Target, a DUF3168 domain-containing protein from Curtobacterium (possibly a single domain of it): MSTTLATSDLTKLRDEITAAITAAGITAVAYLPDRLNPPLALVQPGSPYIEPSKTSRPGAVRWAIHHEVILLVAPGDKRHQTVSLDALIEDSLGALVPFGIDQVAQPYSLQIGQNGPSYFAARIQLTTTR

Starting binder, a nanobody (VHH): QVQLVESGGGLVQSGDSLRLSCTASGRSISTYNMGWYRQAPGKRRELVADISTNGMMGYADSVKGRFTISRDNTKDTVYLQMNSLKPEDTAVYYCNAASNPSSGNYWGKGTQVTVSS

Modelled complex:
Amino acid sequence: MSTTLATSDLTKLRDEITAAITAAGITAVAYLPDRLNPPLALVQPGSPYIEPSKTSRPGAVRWAIHHEVILLVAPGDKRHQTVSLDALIEDSLGALVPFGIDQVAQPYSLQIGQNGPSYFAARIQLTTTR
Amino acid sequence: QVQLVESGGGLVQSGDSLRLSCTASGRSISTYNMGWYRQAPGKRRELVADISTNGMMGYADSVKGRFTISRDNTKDTVYLQMNSLKPEDTAVYYCNAASNPSSGNYWGKGTQVTVSS
Repeated sequence: MSTTLATSDLTKLRDEITAAITAAGITAVAYLPDRLNPPLALVQPGSPYIEPSKTSRPGAVRWAIHHEVILLVAPGDKRHQTVSLDALIEDSLGALVPFGIDQVAQPYSLQIGQNGPSYFAARIQLTTTR
Repeated sequence: QVQLVESGGGLVQSGDSLRLSCTASGRSISTYNMGWYRQAPGKRRELVADISTNGMMGYADSVKGRFTISRDNTKDTVYLQMNSLKPEDTAVYYCNAASNPSSGNYWGKGTQVTVSS
């Protein structure tokens, strides 16, 4: 309970982010499942995951906690993928307003594993201060 | 502090391959998402490829299928294998650690890649 972020604080935050996306009708997971069924939101730690907030003072540390929400859509032609991803981004941003949205990075091709499939994807970056 | 040093750039012909390396010192790269960016004269710096700590790889559309990013955490090194190079790939290529815009990023000094017709 002490001087560190409690385990429950990090677990609660990840669960809250995941639940917000799920409440918006989007499948959200905290890890890659064995079978991927896009559209999908993957909630994962950011890089860096945790650092002292820029507003911290000696003896009064606040923590910046970074998450990434990776959105991916079903394979298809480029126009369909673009429209689907835009919709998924819009819905996800609505759900993520409470969680400190930093940016949505340019969409990209996400490859899962060395010889795995590729998906059209977006990255929403979040920072929460605790 | 993370210090990043790129190598492997050069002058090549269209259709050739190059392999860029980026070696980190100061801290292990195992906890950083690593990336390659490029900047051509008069253009904005753009993402080329990145690789997460869990090995998920992102590619710009313009390089998908031609470029492959990889990392070797035991050597604190990230690689960019660039195949089927085109004149449009001509740029200074920069290695990056920590891509979150709310935190500080570490950048290398860059390595020039020039692809002639």

The site lies mostly on the target's strands and neighbouring loops. In the starting model, the binder's CDR2 pairs backbone to backbone with target S109 and Q111, CDR1 meets target S47, and CDR3 reaches target P48, H66 and D102. Binder D50 and D61 form salt bridges with target R123 and K78, respectively. Residues are numbered sequentially along each chain, not by an antibody scheme.

All structures and outcomes here are computed rather than measured, with each effect on binding judged from how a structure prediction model scores the interface. Each candidate is built on, and compared with, the best design so far, called the parent sequence.

## Candidate 1: position 104

Binder G104, in CDR3, has no stable contact with the target. What does G to S at position 104 do?

Result: The candidate is superior by the score and becomes the parent sequence. S104 hydrogen bonds to target E51 through both backbone and side chain, which probably anchors this end of the loop. Binder S103 also gains contact with target H66, although binder M57 leaves target G113 and binder S102 loses its hydrogen bond to target T127.

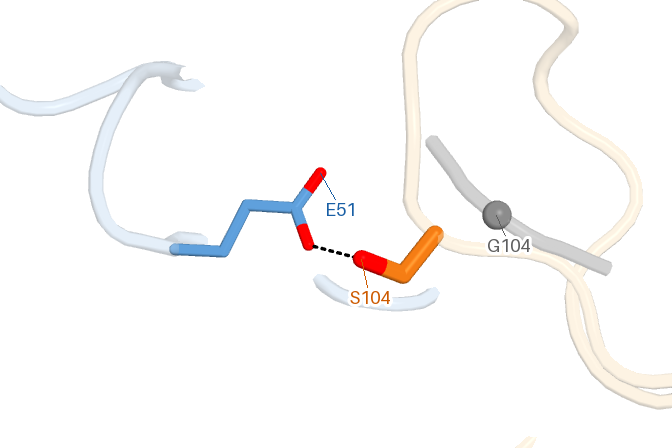
G to S at position 104 beside target E51, with the old side chain in gray, the new one in orange and the target in blue. These views use one predicted model apiece and draw its polar contacts as dashes; the text follows the consensus of the predictions, so the two can differ.

## Candidate 2: position 56

Binder M56, in CDR2, rests against target L32, L42 and L110. How does M to E at position 56 fare?

Result: It is far inferior by the score, and the model cannot place the binder with confidence. The likely cause is that a leucine patch offers a charged carboxylate nothing in exchange for the water it must shed.

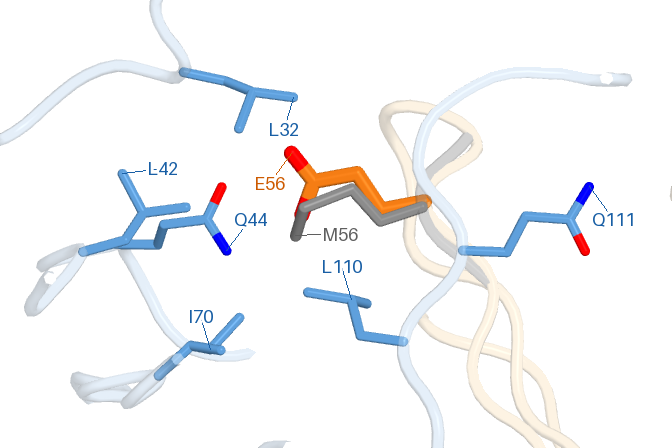
M to E at position 56, laid onto the parent's pose, with target L32, L42, Q44, I70, L110 and Q111.

## Candidate 3: positions 55 and 57

Binder G55 makes no lasting contact, while M57 lies against target Q111 and pairs with its backbone. What follows from G to D at position 55 together with M to L at position 57?

Result: Superior by the score, this pair is carried forward. D55 forms a backbone hydrogen bond with target G113, and L57 keeps the Q111 contacts while also reaching target Q114. Binder M56 adds target I70, and binder K64 hydrogen bonds to target Q111 and S118. Longer pairing along the target strand may explain the gain, but neither replacement can be credited alone.

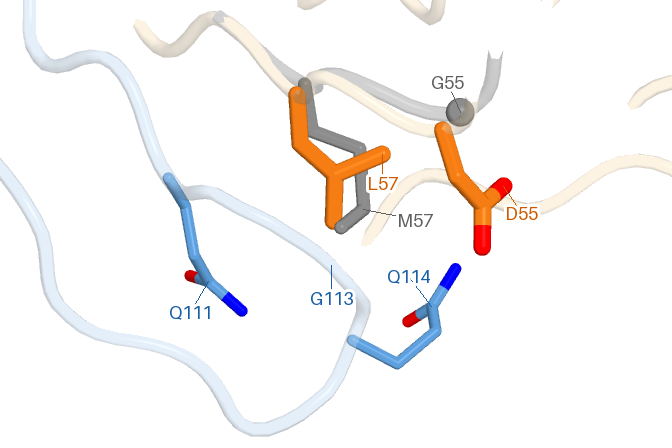
G to D at position 55 and M to L at position 57, with target Q111, G113 and Q114.

## Candidate 4: positions 101 and 103

In CDR3, P101 touches target Q103, and S103 touches target P48 and H66. What happens with P to Y at position 101 and S to Y at position 103?

Result: By the score, the candidate is far inferior. The binder shifts, leaving Y101 without a stable partner and Y103 against target Y49 and I50, while binder N33 loses target S47. The rings may be too bulky for the original fit, or the loop may need proline's rigidity.

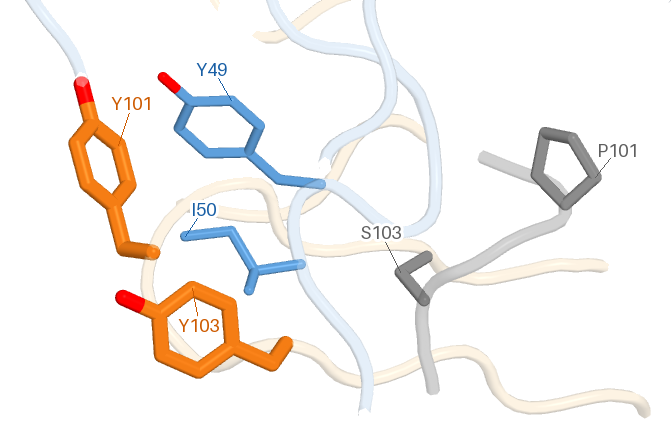
P to Y at position 101 and S to Y at position 103, with target Y49 and I50 and the parent laid onto the new pose.

## Candidate 5: positions 57 and 104

Binder L57 contacts target Q111 and Q114, and binder S104 hydrogen bonds to target E51. What comes of L to M at position 57 with S to G at position 104?

Result: Restoring these starting residues is far inferior by the score. M57 keeps the backbone pairing but leans on target G113 instead, and G104 lets go of E51. The bond from binder I69 to target Q114 also disappears. D55 is still present, so it appears unable to sustain the earlier gains by itself.

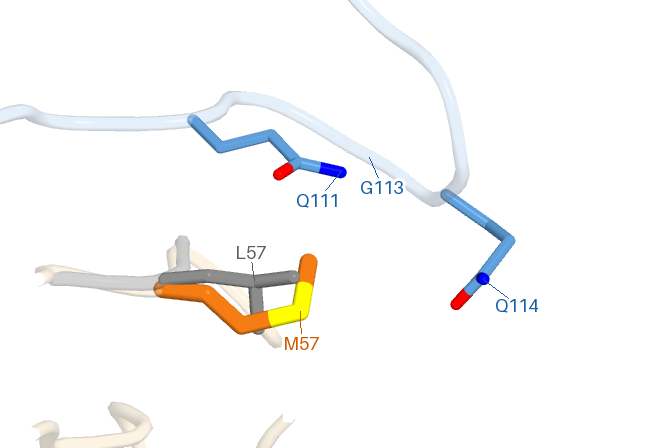
L to M at position 57, with target Q111, G113 and Q114.

## Candidate 6: position 54

Binder N54 only grazes target Q44. What is the effect of N to D at position 54?

Result: The replacement proves far inferior by the score. D54 finds no regular partner, binder N33 loses target S47, and binder S102 loses its hydrogen bond to target D102. Because the shape hardly changes, the new negative charge is a plausible cause, though the local contacts do not explain so large a drop.

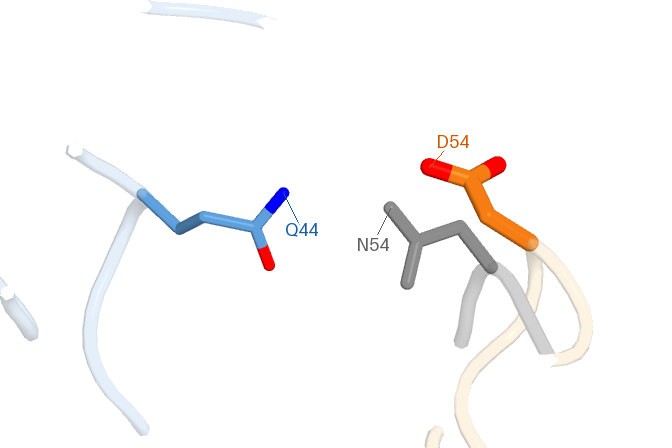
N to D at position 54, with target Q44.

## Candidate 7: position 59

The backbone of binder Y59 pairs with that of target S109. How does Y to R at position 59 compare?

Result: It is far inferior to the parent sequence by the score. R59 keeps the pairing and adds a hydrogen bond to target Q111, but binder K64 loses its bonds to target Q111 and S118, and binder I69 its bond to target Q114. Arginine may compete with the nearby, similarly charged K64.

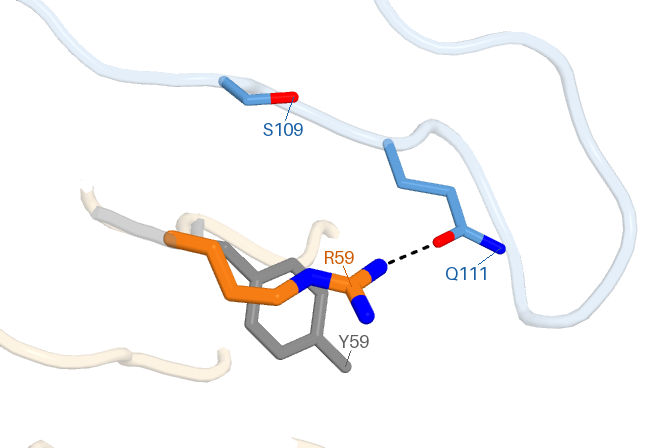
Y to R at position 59, with target S109 and Q111.

## Candidate 8: position 58

Binder G58 sits just within reach of target Y108, S109 and R123. What does G to A at position 58 bring?

Result: The candidate comes out far inferior by the score. A58 presses on target Y108, and binder M56 loses target I70. This position lies between residues that pair with the target strand, so even a methyl group may disturb their close approach.

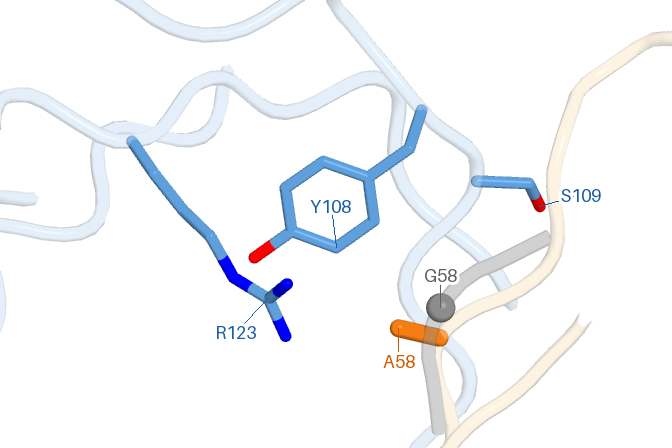
G to A at position 58, with target Y108, S109 and R123.

## Candidate 9: position 102

Binder S102 hydrogen bonds to target D102 and lies against target T127. Where does S to A at position 102 leave the design?

Result: The design is inferior by the score. A102 makes only faint contact with target I50. Alanine has no hydroxyl to offer the target's carboxylate, which probably accounts for the decline.

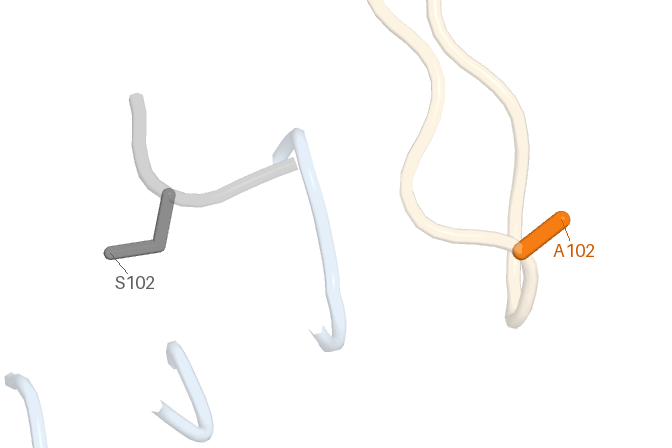
S to A at position 102, with the parent laid onto the new pose and no target residue near enough to draw.

## Candidate 10: positions 100 and 104

Binder N100 rests on target H66, and binder S104 bonds to target E51. What happens with N to L at position 100 and S to T at position 104?

Result: Together they are far inferior by the score. The binder moves, L100 meets target Y49, and T104 holds no stable contact despite retaining a hydroxyl. Binder N33 also loses target S47. Either the nonpolar leucine or the branched threonine could be displacing CDR3.

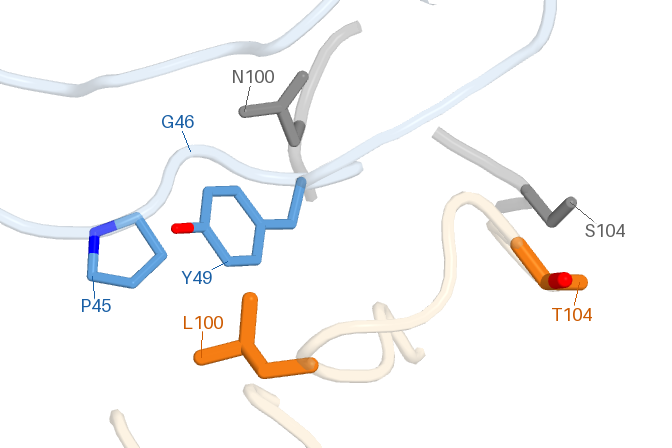
N to L at position 100 and S to T at position 104, with target P45, G46 and Y49 and the parent laid onto the new pose.

## Candidate 11: position 55

Binder D55 pairs with the backbone of target G113. What does D to E at position 55 do?

Result: The two designs are comparable by the score, and the parent sequence keeps D55. E55 makes the same hydrogen bond. Side-chain length probably matters little because the contact runs through the backbone.

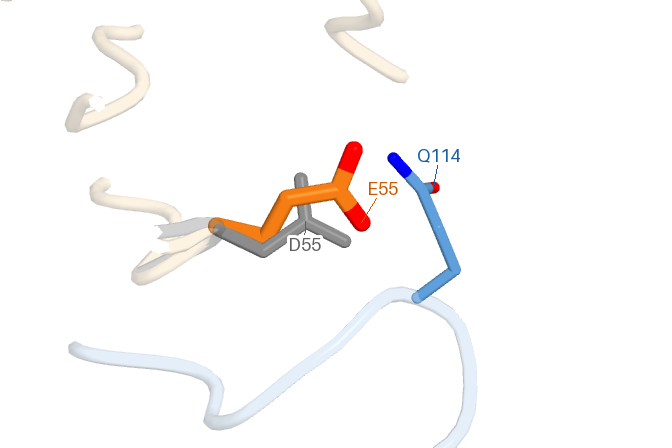
D to E at position 55, with target Q114.

## Candidate 12: positions 56 and 57

Binder M56 now nestles among target L32, L42, Q44, I70, L110 and I112, while binder L57 contacts target Q111 and Q114. How do M to N at position 56 and L to F at position 57 fare?

Result: Far inferior by the score, the candidate has no reliable modelled placement. A short polar residue probably suits the hydrophobic patch poorly, as glutamate does, though the phenylalanine may contribute too.

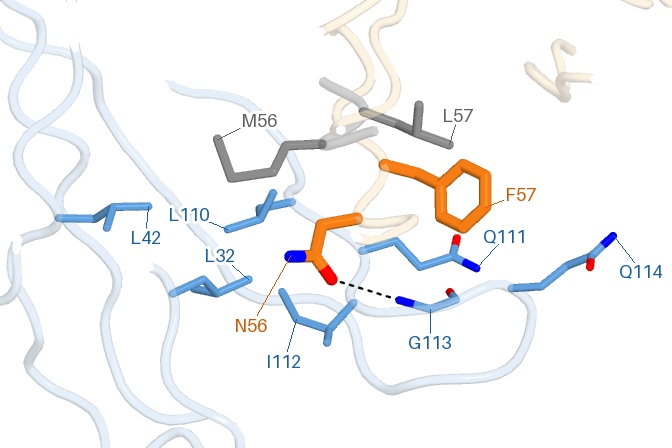
M to N at position 56 and L to F at position 57, with target L32, L42 and L110 through Q114.

## Candidate 13: position 57

Binder L57 pairs with target Q111 and lies against both Q111 and Q114. What follows from L to I at position 57?

Result: This isomer is far inferior by the score. I57 retains the backbone bond and the Q114 contact but no longer packs against Q111. Binder M56 loses target I112, and binder K64 loses target Q111 and S118. Branching closer to the backbone may spoil the fit along the strand.

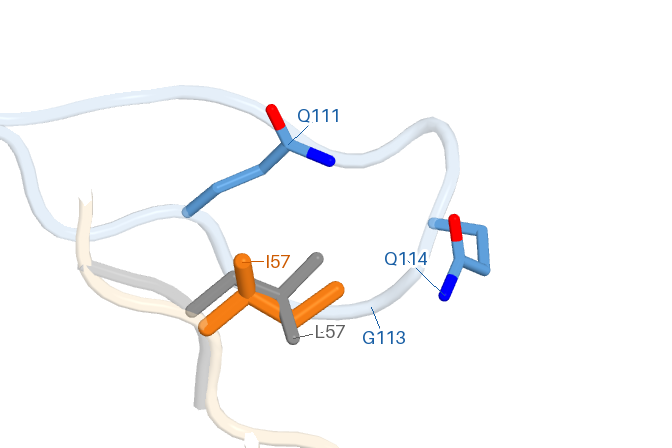
L to I at position 57, with target Q111, G113 and Q114.

## Candidate 14: position 57

The side chain of binder L57 has polar neighbours, target Q111 and Q114. What is the effect of L to E at position 57?

Result: By the score it is far inferior, and the model finds no dependable pose. Glutamines have methylene groups as well as polar tips, and leucine may cover these better than a charged side chain can.

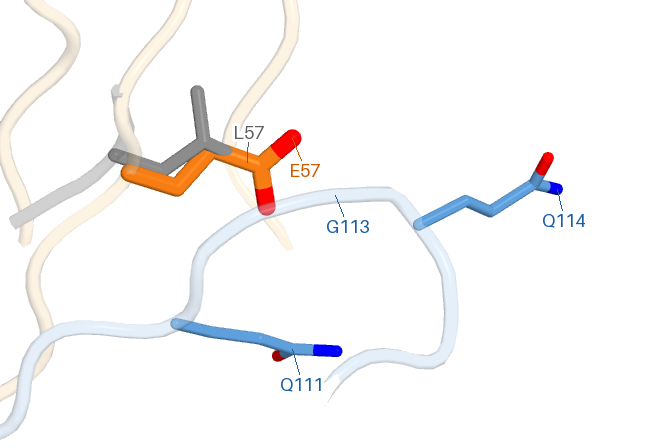
L to E at position 57, with target Q111, G113 and Q114.

## Candidate 15: position 98

Binder A98, in CDR3, lightly brushes target S47 and P48. How does A to V at position 98 compare?

Result: Valine is far inferior by the score. V98 packs against target S47, but the binder shifts, separating its N33 from S47 and its M56 from target I70. The added bulk seems to wedge the binder away from its earlier fit.

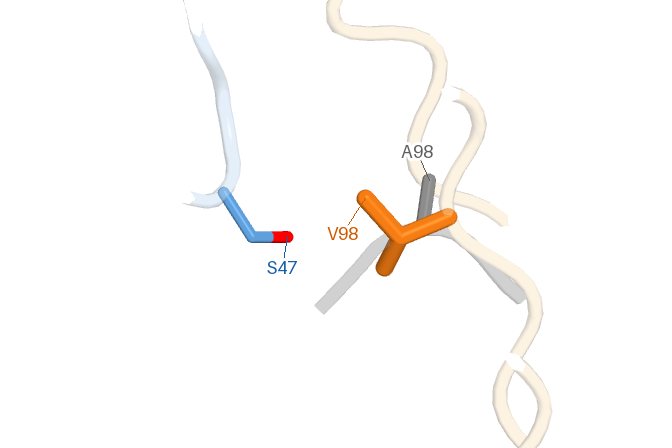
A to V at position 98, with target S47 and the parent laid onto the new pose.

## Candidate 16: position 100

Binder N100 lies against target H66. What comes of N to S at position 100?

Result: This candidate is far inferior by the score. S100 merely skims target P48, and the contacts of binder N33, M56 and K64 thin out, although binder L57 and Y59 gain some packing. Serine may be too short to fill asparagine's place.

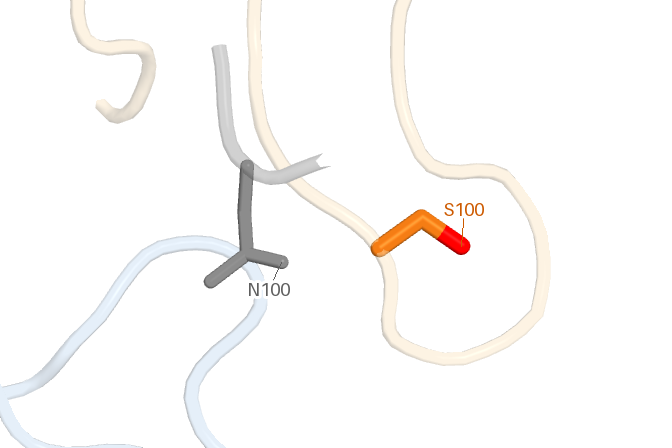
N to S at position 100, with the parent laid onto the new pose and no target residue near enough to draw.

## Candidate 17: position 100

The partner of binder N100, target H66, has an aromatic ring. What does N to Y at position 100 do?

Result: Tyrosine turns out far inferior by the score. The pose changes, with Y100 settling on target P45 and Y49 instead of H66, and binder N33 losing target S47. Alongside the serine and leucine candidates, this suggests that the position needs asparagine's combination of size and polarity.

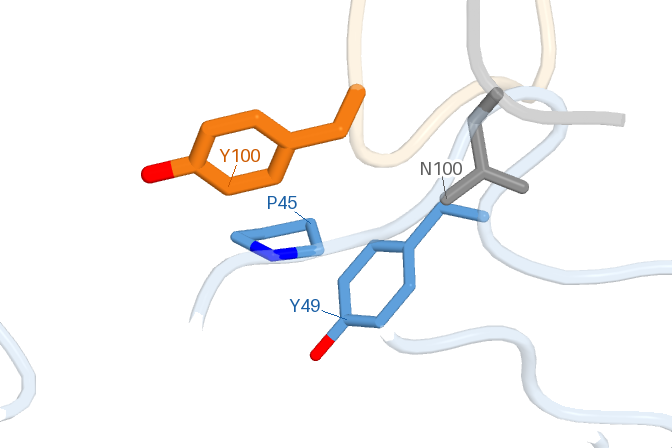
N to Y at position 100, with target P45 and Y49 and the parent laid onto the new pose.

## Candidate 18: position 98

Binder A98 has only glancing contact with target S47 and P48. How does A to G at position 98 fare?

Result: Glycine is superior by the score and enters the parent sequence. G98 itself hardly meets target S47, but neighbouring binder S99 now hydrogen bonds to the S47 backbone through both its backbone and side chain. Binder K64 trades its bond to target Q111 for one to target S109. Removing the methyl group probably lets the loop bend closer, consistent with the opposite outcome for valine.

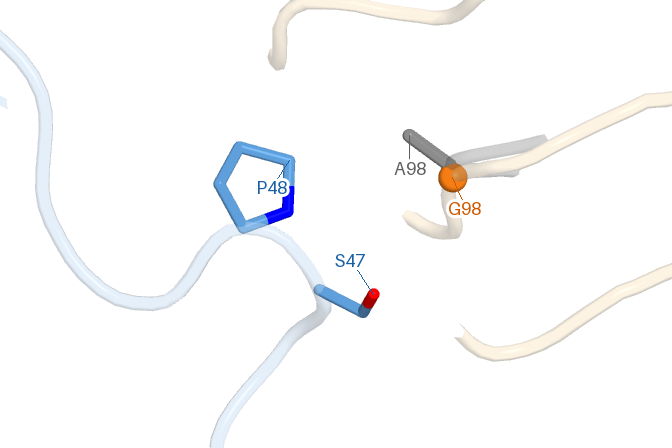
A to G at position 98, with target S47 and P48.

## The final design

Candidate 18 is the best overall, far superior to the starting binder by the score and with a confidently predicted interface. It carries G to D at position 55, M to L at position 57, A to G at position 98 and G to S at position 104.

Final sequence: QVQLVESGGGLVQSGDSLRLSCTASGRSISTYNMGWYRQAPGKRRELVADISTNDMLGYADSVKGRFTISRDNTKDTVYLQMNSLKPEDTAVYYCNAGSNPSSSNYWGKGTQVTVSS

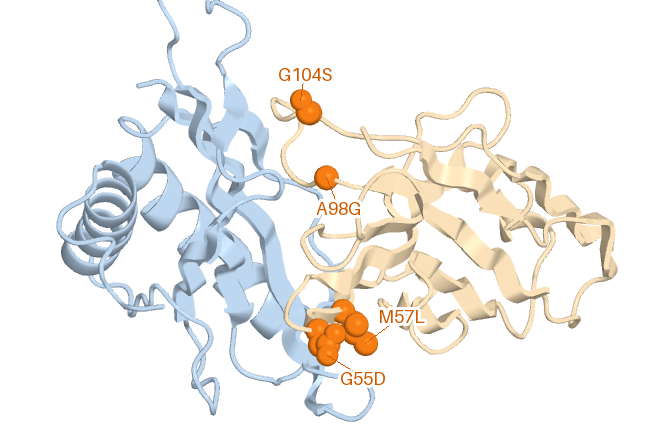
The whole final complex, with the target in pale blue, the binder in pale orange and side chains that differ from the start as orange spheres.

## What this target wants from a binder

The predictions favor a CDR2 whose positions 55, 57 and 59 pair with the backbone of target G113, Q111 and S109. Binder position 55 accepts D or E. Position 56 favors hydrophobic methionine against target L42, I70 and I112, followed by leucine at 57, glycine at 58 and tyrosine at 59. Around this stretch, binder D50 meets target R123, binder K64 bonds to target S109 and S118, and binder I69 bonds to target Q114, though no candidate replaces these supporting residues.

In CDR3, the predictions favor small and polar residues. Glycine at 98 appears to let S99 join binder N33 at target S47. Asparagine is preferred at 100, where it bonds in the final model to the backbone of target H67 and L126, while binder P101 rests on target D102, Q103 and Q125. Serines at 102 and 104 supply hydroxyls to target D102 and E51, and binder S103 fits against target P48 and H66.

The predictions argue against charge or polarity at binder position 56, negative charge at 54 or 57, isoleucine at 57, arginine at 59, and added bulk at 58, at 98 or around the tip of CDR3. A new local contact is a poor guide by itself, since many inferior candidates gain one while losing established contacts elsewhere.